# Recognising a basic, partly nonpolar surface on a LuxR-type domain

A surface that mixes nonpolar side chains with flexible, charged ones sets a binder two tasks: to cover the former, and to leave the latter in water or give them polar partners. The HTH luxR-type domain-containing protein from Comamonas testosteroni presented such a site, with phenylalanines, a proline and a methionine lying among arginines and a lysine.

Target sequence: MLRERFKSLTPREFEALRYYVRGGSLAEIAERLNRSIKTVGSQKMTAMRKLEAKSNQELMAFCLNSGMFHQ

Starting minibinder, 82 residues: SSEEEEQARRDQDLIEAVVGFVNFLLPSLGGKDTEGMAREFREWLEKHRDRFSPKEREGLIAELAKNYPDAAQAAAEVFAQP

Backbone model:
Amino acid sequence: MLRERFKSLTPREFEALRYYVRGGSLAEIAERLNRSIKTVGSQKMTAMRKLEAKSNQELMAFCLNSGMFHQ
Amino acid sequence: SSEEEEQARRDQDLIEAVVGFVNFLLPSLGGKDTEGMAREFREWLEKHRDRFSPKEREGLIAELAKNYPDAAQAAAEVFAQP
Repeated sequence: MLRERFKSLTPREFEALRYYVRGGSLAEIAERLNRSIKTVGSQKMTAMRKLEAKSNQELMAFCLNSGMFHQ
Repeated sequence: SSEEEEQARRDQDLIEAVVGFVNFLLPSLGGKDTEGMAREFREWLEKHRDRFSPKEREGLIAELAKNYPDAAQAAAEVFAQP
């Protein structure tokens, strides 16, 4: 279930996804969170793997439908 | 200073992401099972306790207490562990 997949994410992965859903590029997220682009990219890719999202579009759909990343 | 403002913003960013996760847990349990939500949040938070600075811990408890007192209590208990 997607609920259990979201529970497998770390706090930093949630943080990165929060900005990714808002349309942030990896470079913008890295600057905002004071992390390297490599680290943010790794956090996003790990979150995609944990959520079993097969594309950026599917990742976005999972995040938006969850309701947890609303402004 | 500008640096202090940026750090405070980053601390708040993490807190808001975790509050979003708590928001997600409650509706997923039918919206009435605040005890079950707090239990699941506690389990998750215990796995990640070391990823929060003392300032983030205090801010998270305070922010959760506004709307999720059971989750705030769970966070306080997890962070009080040795």

The binder met this surface mainly through its first two helices. Each mutant was made from the best design so far and compared with it. All structures and outcomes here came from a structure prediction model, and real binding may differ.

## E16→M/G20→P/F24→Y

In the binder's first helix, E16 formed a salt bridge with target R18, G20 grazed target M68, and F24 lay against target R3, F6, S66 and M68. Changing all three was predicted to be very damaging. The model could not place the mutant reliably, so no contacts were available to explain the loss.

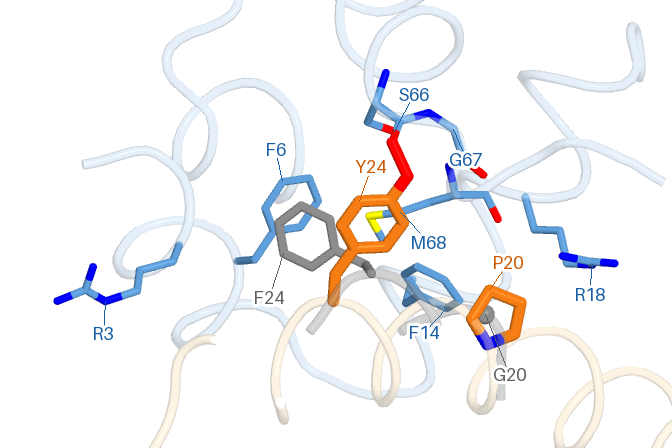
F24→Y and G20→P near target R3, F6, S66 and M68, with old side chains in gray, new ones in orange and target residues in blue. Each close-up shows one of several predicted models, with close polar atoms joined by dashes; the text follows the consensus of the predictions, so the two can differ.

## L14→E/L25→Y

Binder L14 rested on target P11 and E15, and L25, further along the first helix, on target K7. Computed binding went down sharply, leaving no dependable bound arrangement. A glutamate beside target E15 may have been repelled, or the tyrosine may have been too bulky.

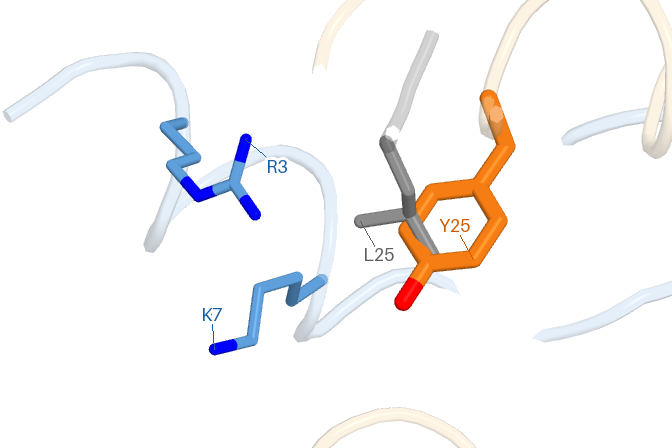
L25→Y, overlaid on the earlier design's pose, beside target R3 and K7.

## D13→E/F24→Y

Binder D13 formed salt bridges with target R18 and R32 and a hydrogen bond with target Y19, while F24 covered the patch around target F6 and M68. This mutant was expected to be a stronger binder, and both mutations were carried forward.

E13 kept the polar contacts and also reached target L33. Y24 preserved the ring's packing and added a hydrogen bond to the backbone of target R3. Either could have helped, since each added a contact without giving one up.

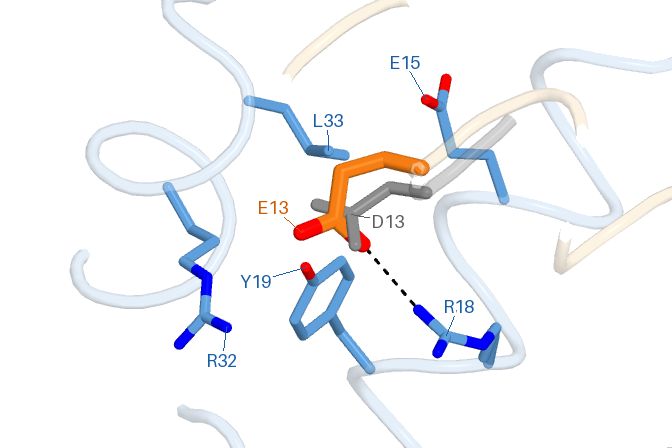
D13→E among target R18, Y19, R32 and L33.

## E13→L/E16→D/E43→R

Binder E13 paired with target R18 and R32, E16 also paired with target R18, and E43 in the second helix brushed target K7. The modelled interface deteriorated badly.

L13 still touched target Y19 and L33 but had no salt bridges or hydrogen bond. The shorter D16 hardly reached target R18, and R43 found no lasting partner. Stripping carboxylates from the target's arginines was the likeliest cost.

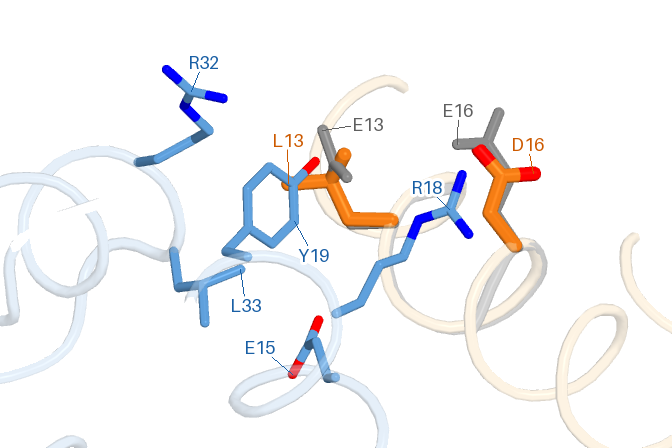
E13→L and E16→D with target R18, Y19, R32 and L33.

## L29→Q/W44→M/R51→N

Binder L29 touched target R3. In the second helix, W44 lay against target K7, P11 and F14 and hydrogen-bonded to the backbone of target L9, while R51 met target T10 and P11. By the model, the mutant was far less likely to bind, and its position was uncertain. Methionine has neither the broad ring nor the NH donor of tryptophan, which may account for part of the loss.

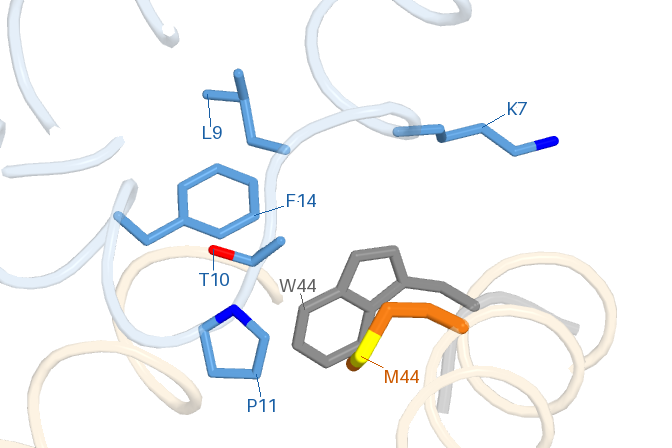
W44→M, overlaid on the earlier design's pose, with target K7, L9, P11 and F14.

## E13→D/G20→P/H48→N

Binder E13 bridged target R18 and R32, G20 lay at the edge of target M68, and H48 in the second helix leaned on target T10 and P11. The combination was predicted to be severely damaging, and no credible complex emerged. Losing the histidine ring from the target's loop was one possible cause, though nothing separated it from the other mutations.

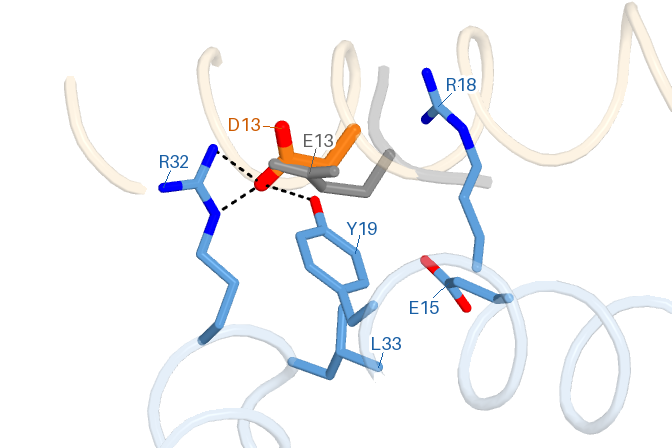
E13→D beside target R18, Y19 and R32.

## E13→D/E16→M/R51→E

Binder E13 and E16 shared target R18 as a salt-bridge partner, and R51 lay over target T10 and P11. Computed binding went up, and this mutant became the best design so far.

D13 held target R18, Y19 and R32, whereas M16 only skimmed target R18 and Q71, so the second salt bridge to that arginine appeared dispensable. E51 touched target P11 and made a backbone hydrogen bond with target R12. An acid probably suited that basic neighbourhood better than an arginine, although its contribution was not isolated.

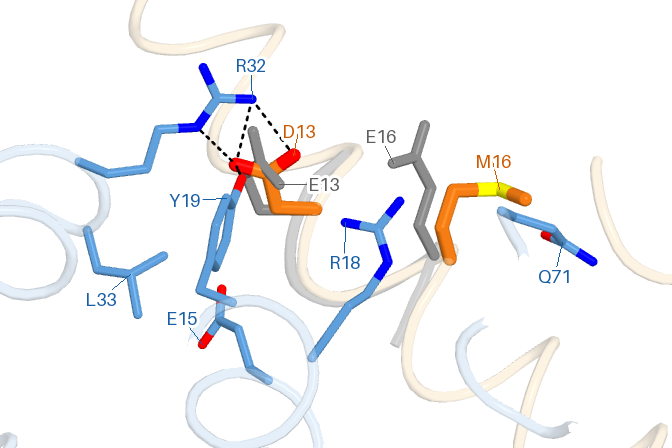
E13→D and E16→M with target R18, Y19, R32 and Q71.

## L25→P/H48→T/F52→Q

Binder L25 touched target K7 and made a backbone hydrogen bond with target R3, while H48 and the loop residue F52 both contacted target P11. A much weaker binder was expected, with no well-defined docking. Proline may have distorted this turn of the first helix, and the other mutations removed two rings from around target P11.

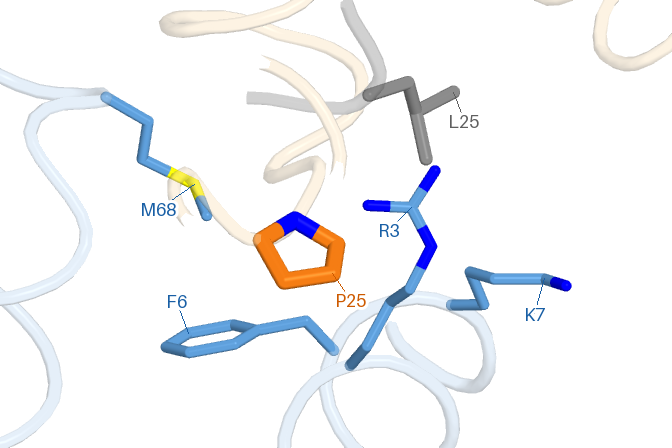
L25→P, overlaid on the earlier design's pose, near target R3, F6, K7 and M68.

## Y24→F/W44→Y/H48→N

Binder Y24 and W44 hydrogen-bonded to the target backbone at R3 and L9, respectively, and H48 covered target T10 and P11. Conservative as the substitutions looked, the modelled interface deteriorated greatly.

F24 packed as before but lacked the hydrogen bond, and N48 lost target T10. Y44 retained the tryptophan's partners, including the bond to target L9. Several small losses may have added up, but the contacts hardly explained so large a fall.

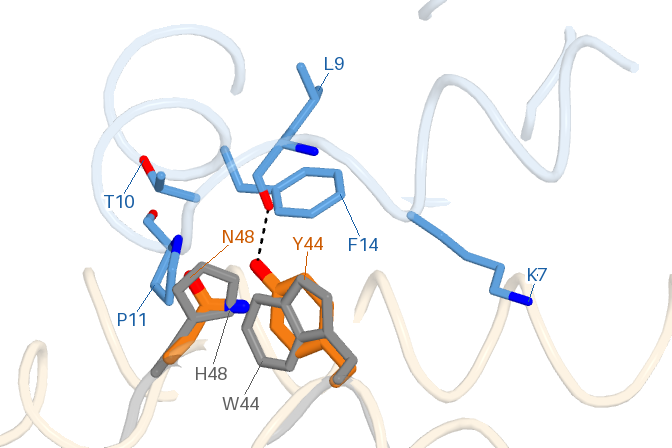
W44→Y and H48→N against target K7, L9, T10, P11 and F14.

## F21→M/N23→L/H48→S

Binder F21 sat against target K7 and F14, N23 just reached target G67, and H48 rested on target T10 and P11. Computed binding dropped steeply.

M21 kept the same neighbours, L23 made no persistent contact, and S48 touched only target P11. A flexible methionine and a small serine probably covered the surface less fully than the rings they replaced.

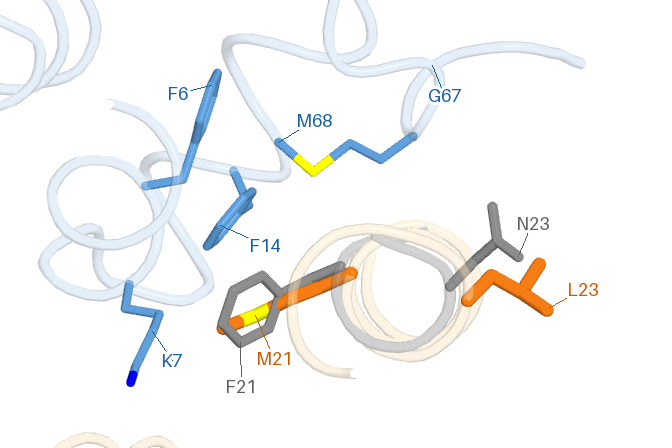
F21→M and N23→L with target K7, F14, G67 and M68.

## D13→E/Y24→V/W44→Y

Binder D13 engaged target R18, Y19 and R32; Y24 spanned target R3, F6, S66 and M68; and W44 met target K7, L9, P11 and F14. The model rated this mutant much less likely to bind.

E13 gained a salt bridge with target R22, but V24 lost target R3 and S66, and Y44 lost target K7. The extra charge pair apparently could not offset shrinking two large aromatic side chains.

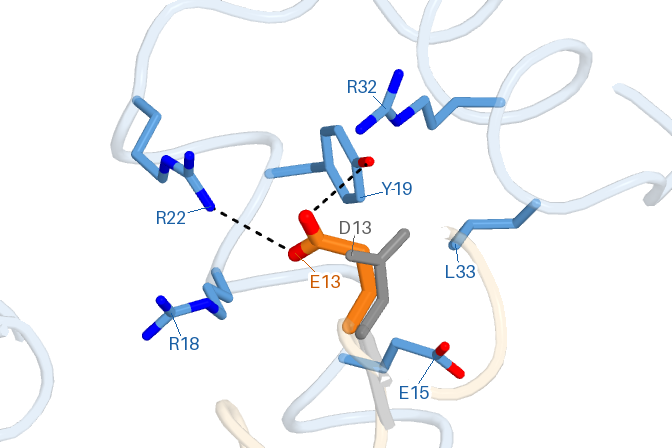
D13→E among target R18, Y19, R22 and R32.

## H48→Y/E51→S

Binder H48 contacted target T10 and P11, and E51 touched the same proline and made a backbone hydrogen bond with target R12. The pair of mutations was predicted to be highly damaging, and the binder could not be positioned with confidence. Tyrosine may have crowded the target's loop, while serine removed a negative charge near target R12.

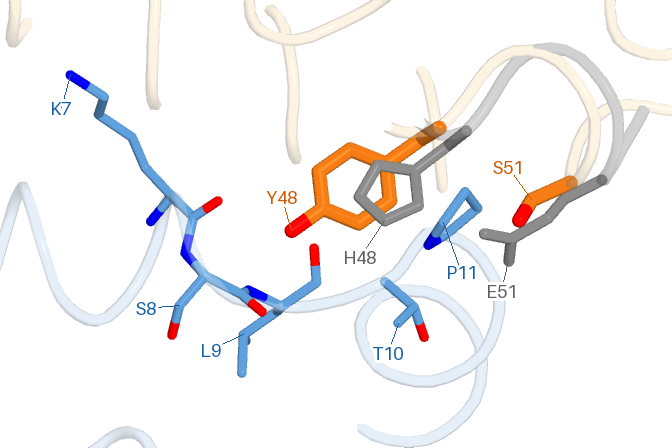
H48→Y and E51→S, overlaid on the earlier design's pose, along target K7 to P11.

## D13→Y/M16→F/Y24→F

Binder D13 paired with target R18 and R32, M16 lightly touched target R18 and Q71, and Y24 hydrogen-bonded to the backbone of target R3. The result was expected to be a weaker binder.

Y13 merely lay against target Y19, and F24 lost the hydrogen bond. New packing, including that of F16 on target R18, seemed insufficient to replace the polar interactions.

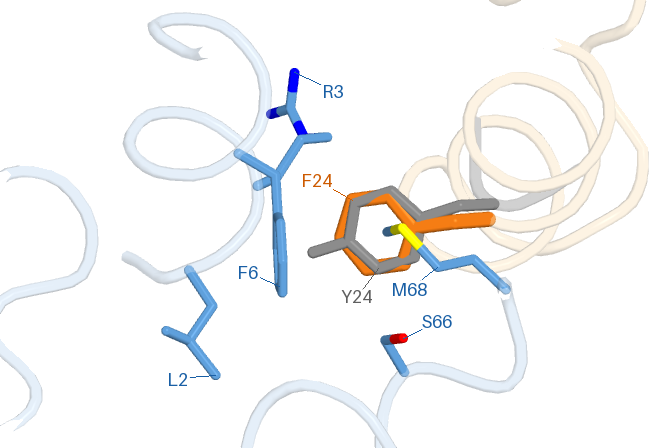
Y24→F with target L2, R3, F6, S66 and M68.

## A17→H/F52→K

The small binder residue A17 faced target F14 and R18 from the first helix, and F52 lay on target P11. Computed binding fell a long way, and no trustworthy pose remained. Histidine may not have fitted where a methyl group had been, and lysine brought positive charge toward an already basic surface.

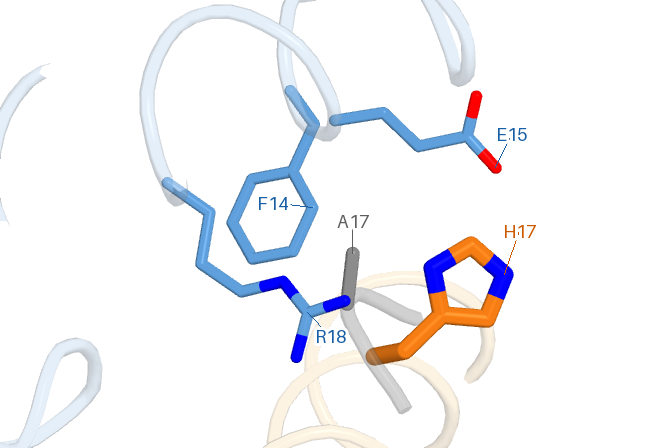
A17→H facing target F14, E15 and R18.

## A17→I/F21→Y/L25→I

On successive turns of the binder's first helix, A17 met target F14 and R18, F21 met target K7 and F14, and L25 met target R3 and K7. Replacing them made the modelled interface deteriorate markedly.

I17 kept its neighbours, but Y21 and I25 both lost target K7, with I25 contacting target F6 and M68 instead. Added bulk and branching may have shifted the helix on the target.

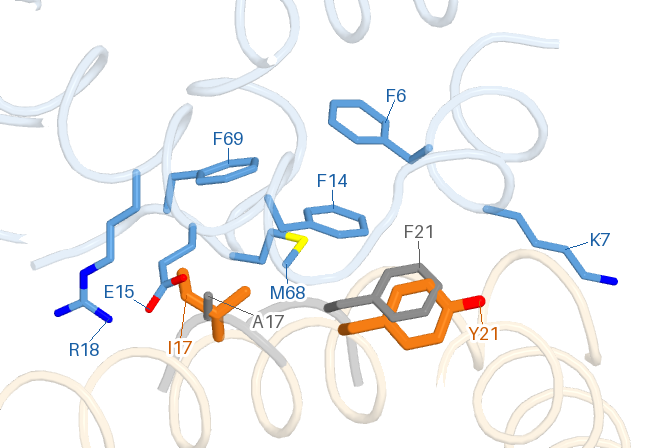
F21→Y and A17→I near target F6, K7, F14, R18 and M68.

## M16→E/F21→H/H48→F

Binder M16 scarcely contacted target R18 and Q71, F21 pressed against target K7 and F14, and H48 against target T10 and P11. Binding became far less likely, by the model.

E16 formed a salt bridge with target R18, but binder D13 lost its own to that residue. Binder H21 and L25 no longer touched target K7, although F48 additionally reached target L9. The smaller, more polar ring at position 21 was a plausible contributor.

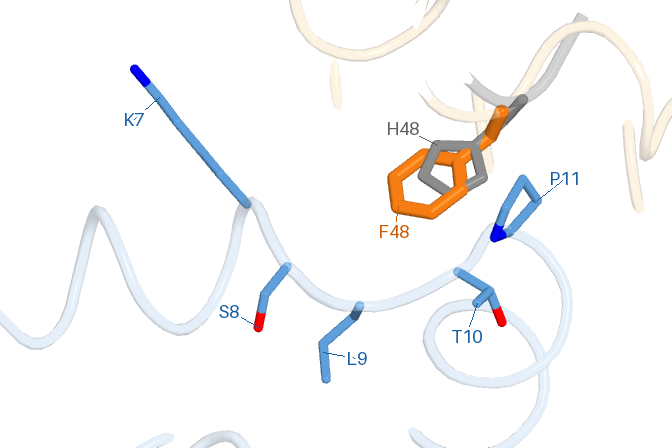
H48→F beside target L9, T10 and P11.

## G20→P/P27→R/E56→Q

Binder G20 made only glancing contact with target M68, P27 had no regular partner, and E56 in the third helix formed a salt bridge with target R12. Together the mutations were predicted to be advantageous, and all three were kept.

Binder P20 and F21 now packed against target M68. R27 hydrogen-bonded to the backbone of target S66, and binder S28 to target R3. These gains presumably outweighed the loss of the salt bridge at position 56 and of binder L25's backbone hydrogen bond. P20 had also appeared in two unfavourable mutants, so those outcomes probably depended on the accompanying mutations.

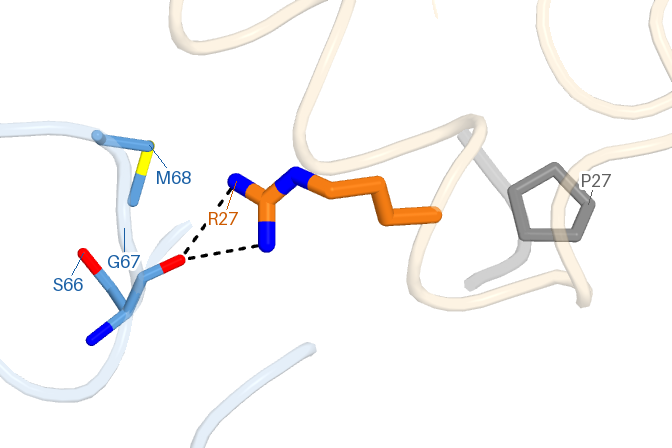
P27→R next to target S66, G67 and M68.

## D13→E/R27→K/W44→Y

Binder D13 held target R18, Y19 and R32, R27 bonded to the backbone of target S66, and W44 bonded to that of target L9 while covering target P11 and F14. This mutant was expected to be a far weaker binder.

E13 kept only the hydrogen bond to target Y19, K27 had no stable contact, and Y44 preserved the tryptophan's partners. The missing polar links were a likely cause, although glutamate at position 13 had formed the salt bridges in earlier designs.

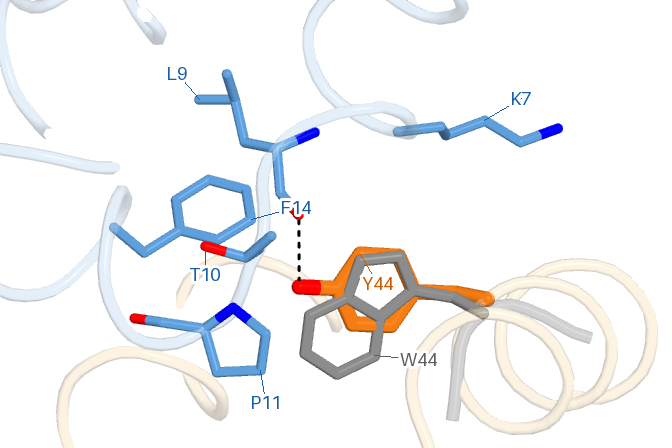
W44→Y with target K7, L9, P11 and F14.

## What the target asked of a binder

The best design overall carried E16→M/G20→P/F24→Y/P27→R/R51→E/E56→Q, with position 13 back at aspartate. Its interface was confidently modelled, and its computed binding was far above that of the starting design.

Final sequence: SSEEEEQARRDQDLIMAVVPFVNYLLRSLGGKDTEGMAREFREWLEKHRDEFSPKQREGLIAELAKNYPDAAQAAAEVFAQP

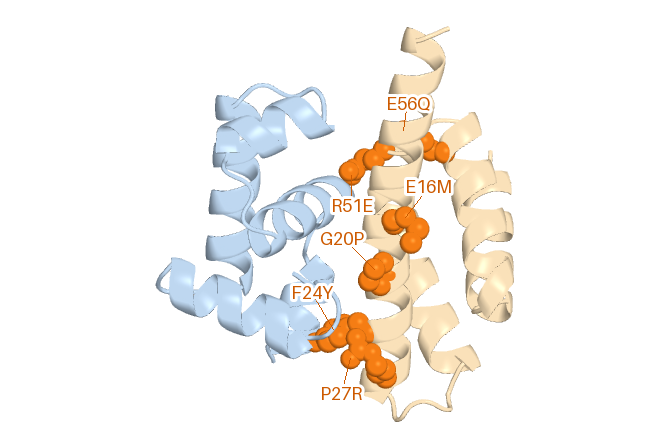
The whole final complex, with the target in pale blue, the binder in pale orange and side chains that differ from the start as orange spheres.

Because every mutant combined several mutations, the preferences at single positions remained inferences. Along the binder's first helix, the predictions favoured a carboxylate at 13 for target R18, Y19 and R32, leucines at 14 and 25, a small residue at 17, and phenylalanine at 21 against target K7 and F14. Tyrosine was preferred at 24, over target F6 and M68, although its hydrogen bond was not seen in the final model. Proline at 20 and arginine at 27 extended contact along the target's S66 to M68 segment.

Around target P11, the predictions favoured binder W44, with its bond to the target backbone, together with H48 and F52, and a glutamate at 51 near target R12. Binder E40, never varied, paired with target R3 and K7.

The combinations to avoid, by the model, were those that removed the acid at 13, enlarged residue 17, or replaced the rings at 21, 44, 48 or 52. Salt bridges from binder positions 16 and 56 could be given up. The favoured interface was a closely fitted band of aromatic and aliphatic side chains, bordered by a few well-placed acids and hydrogen bonds to the target's backbone.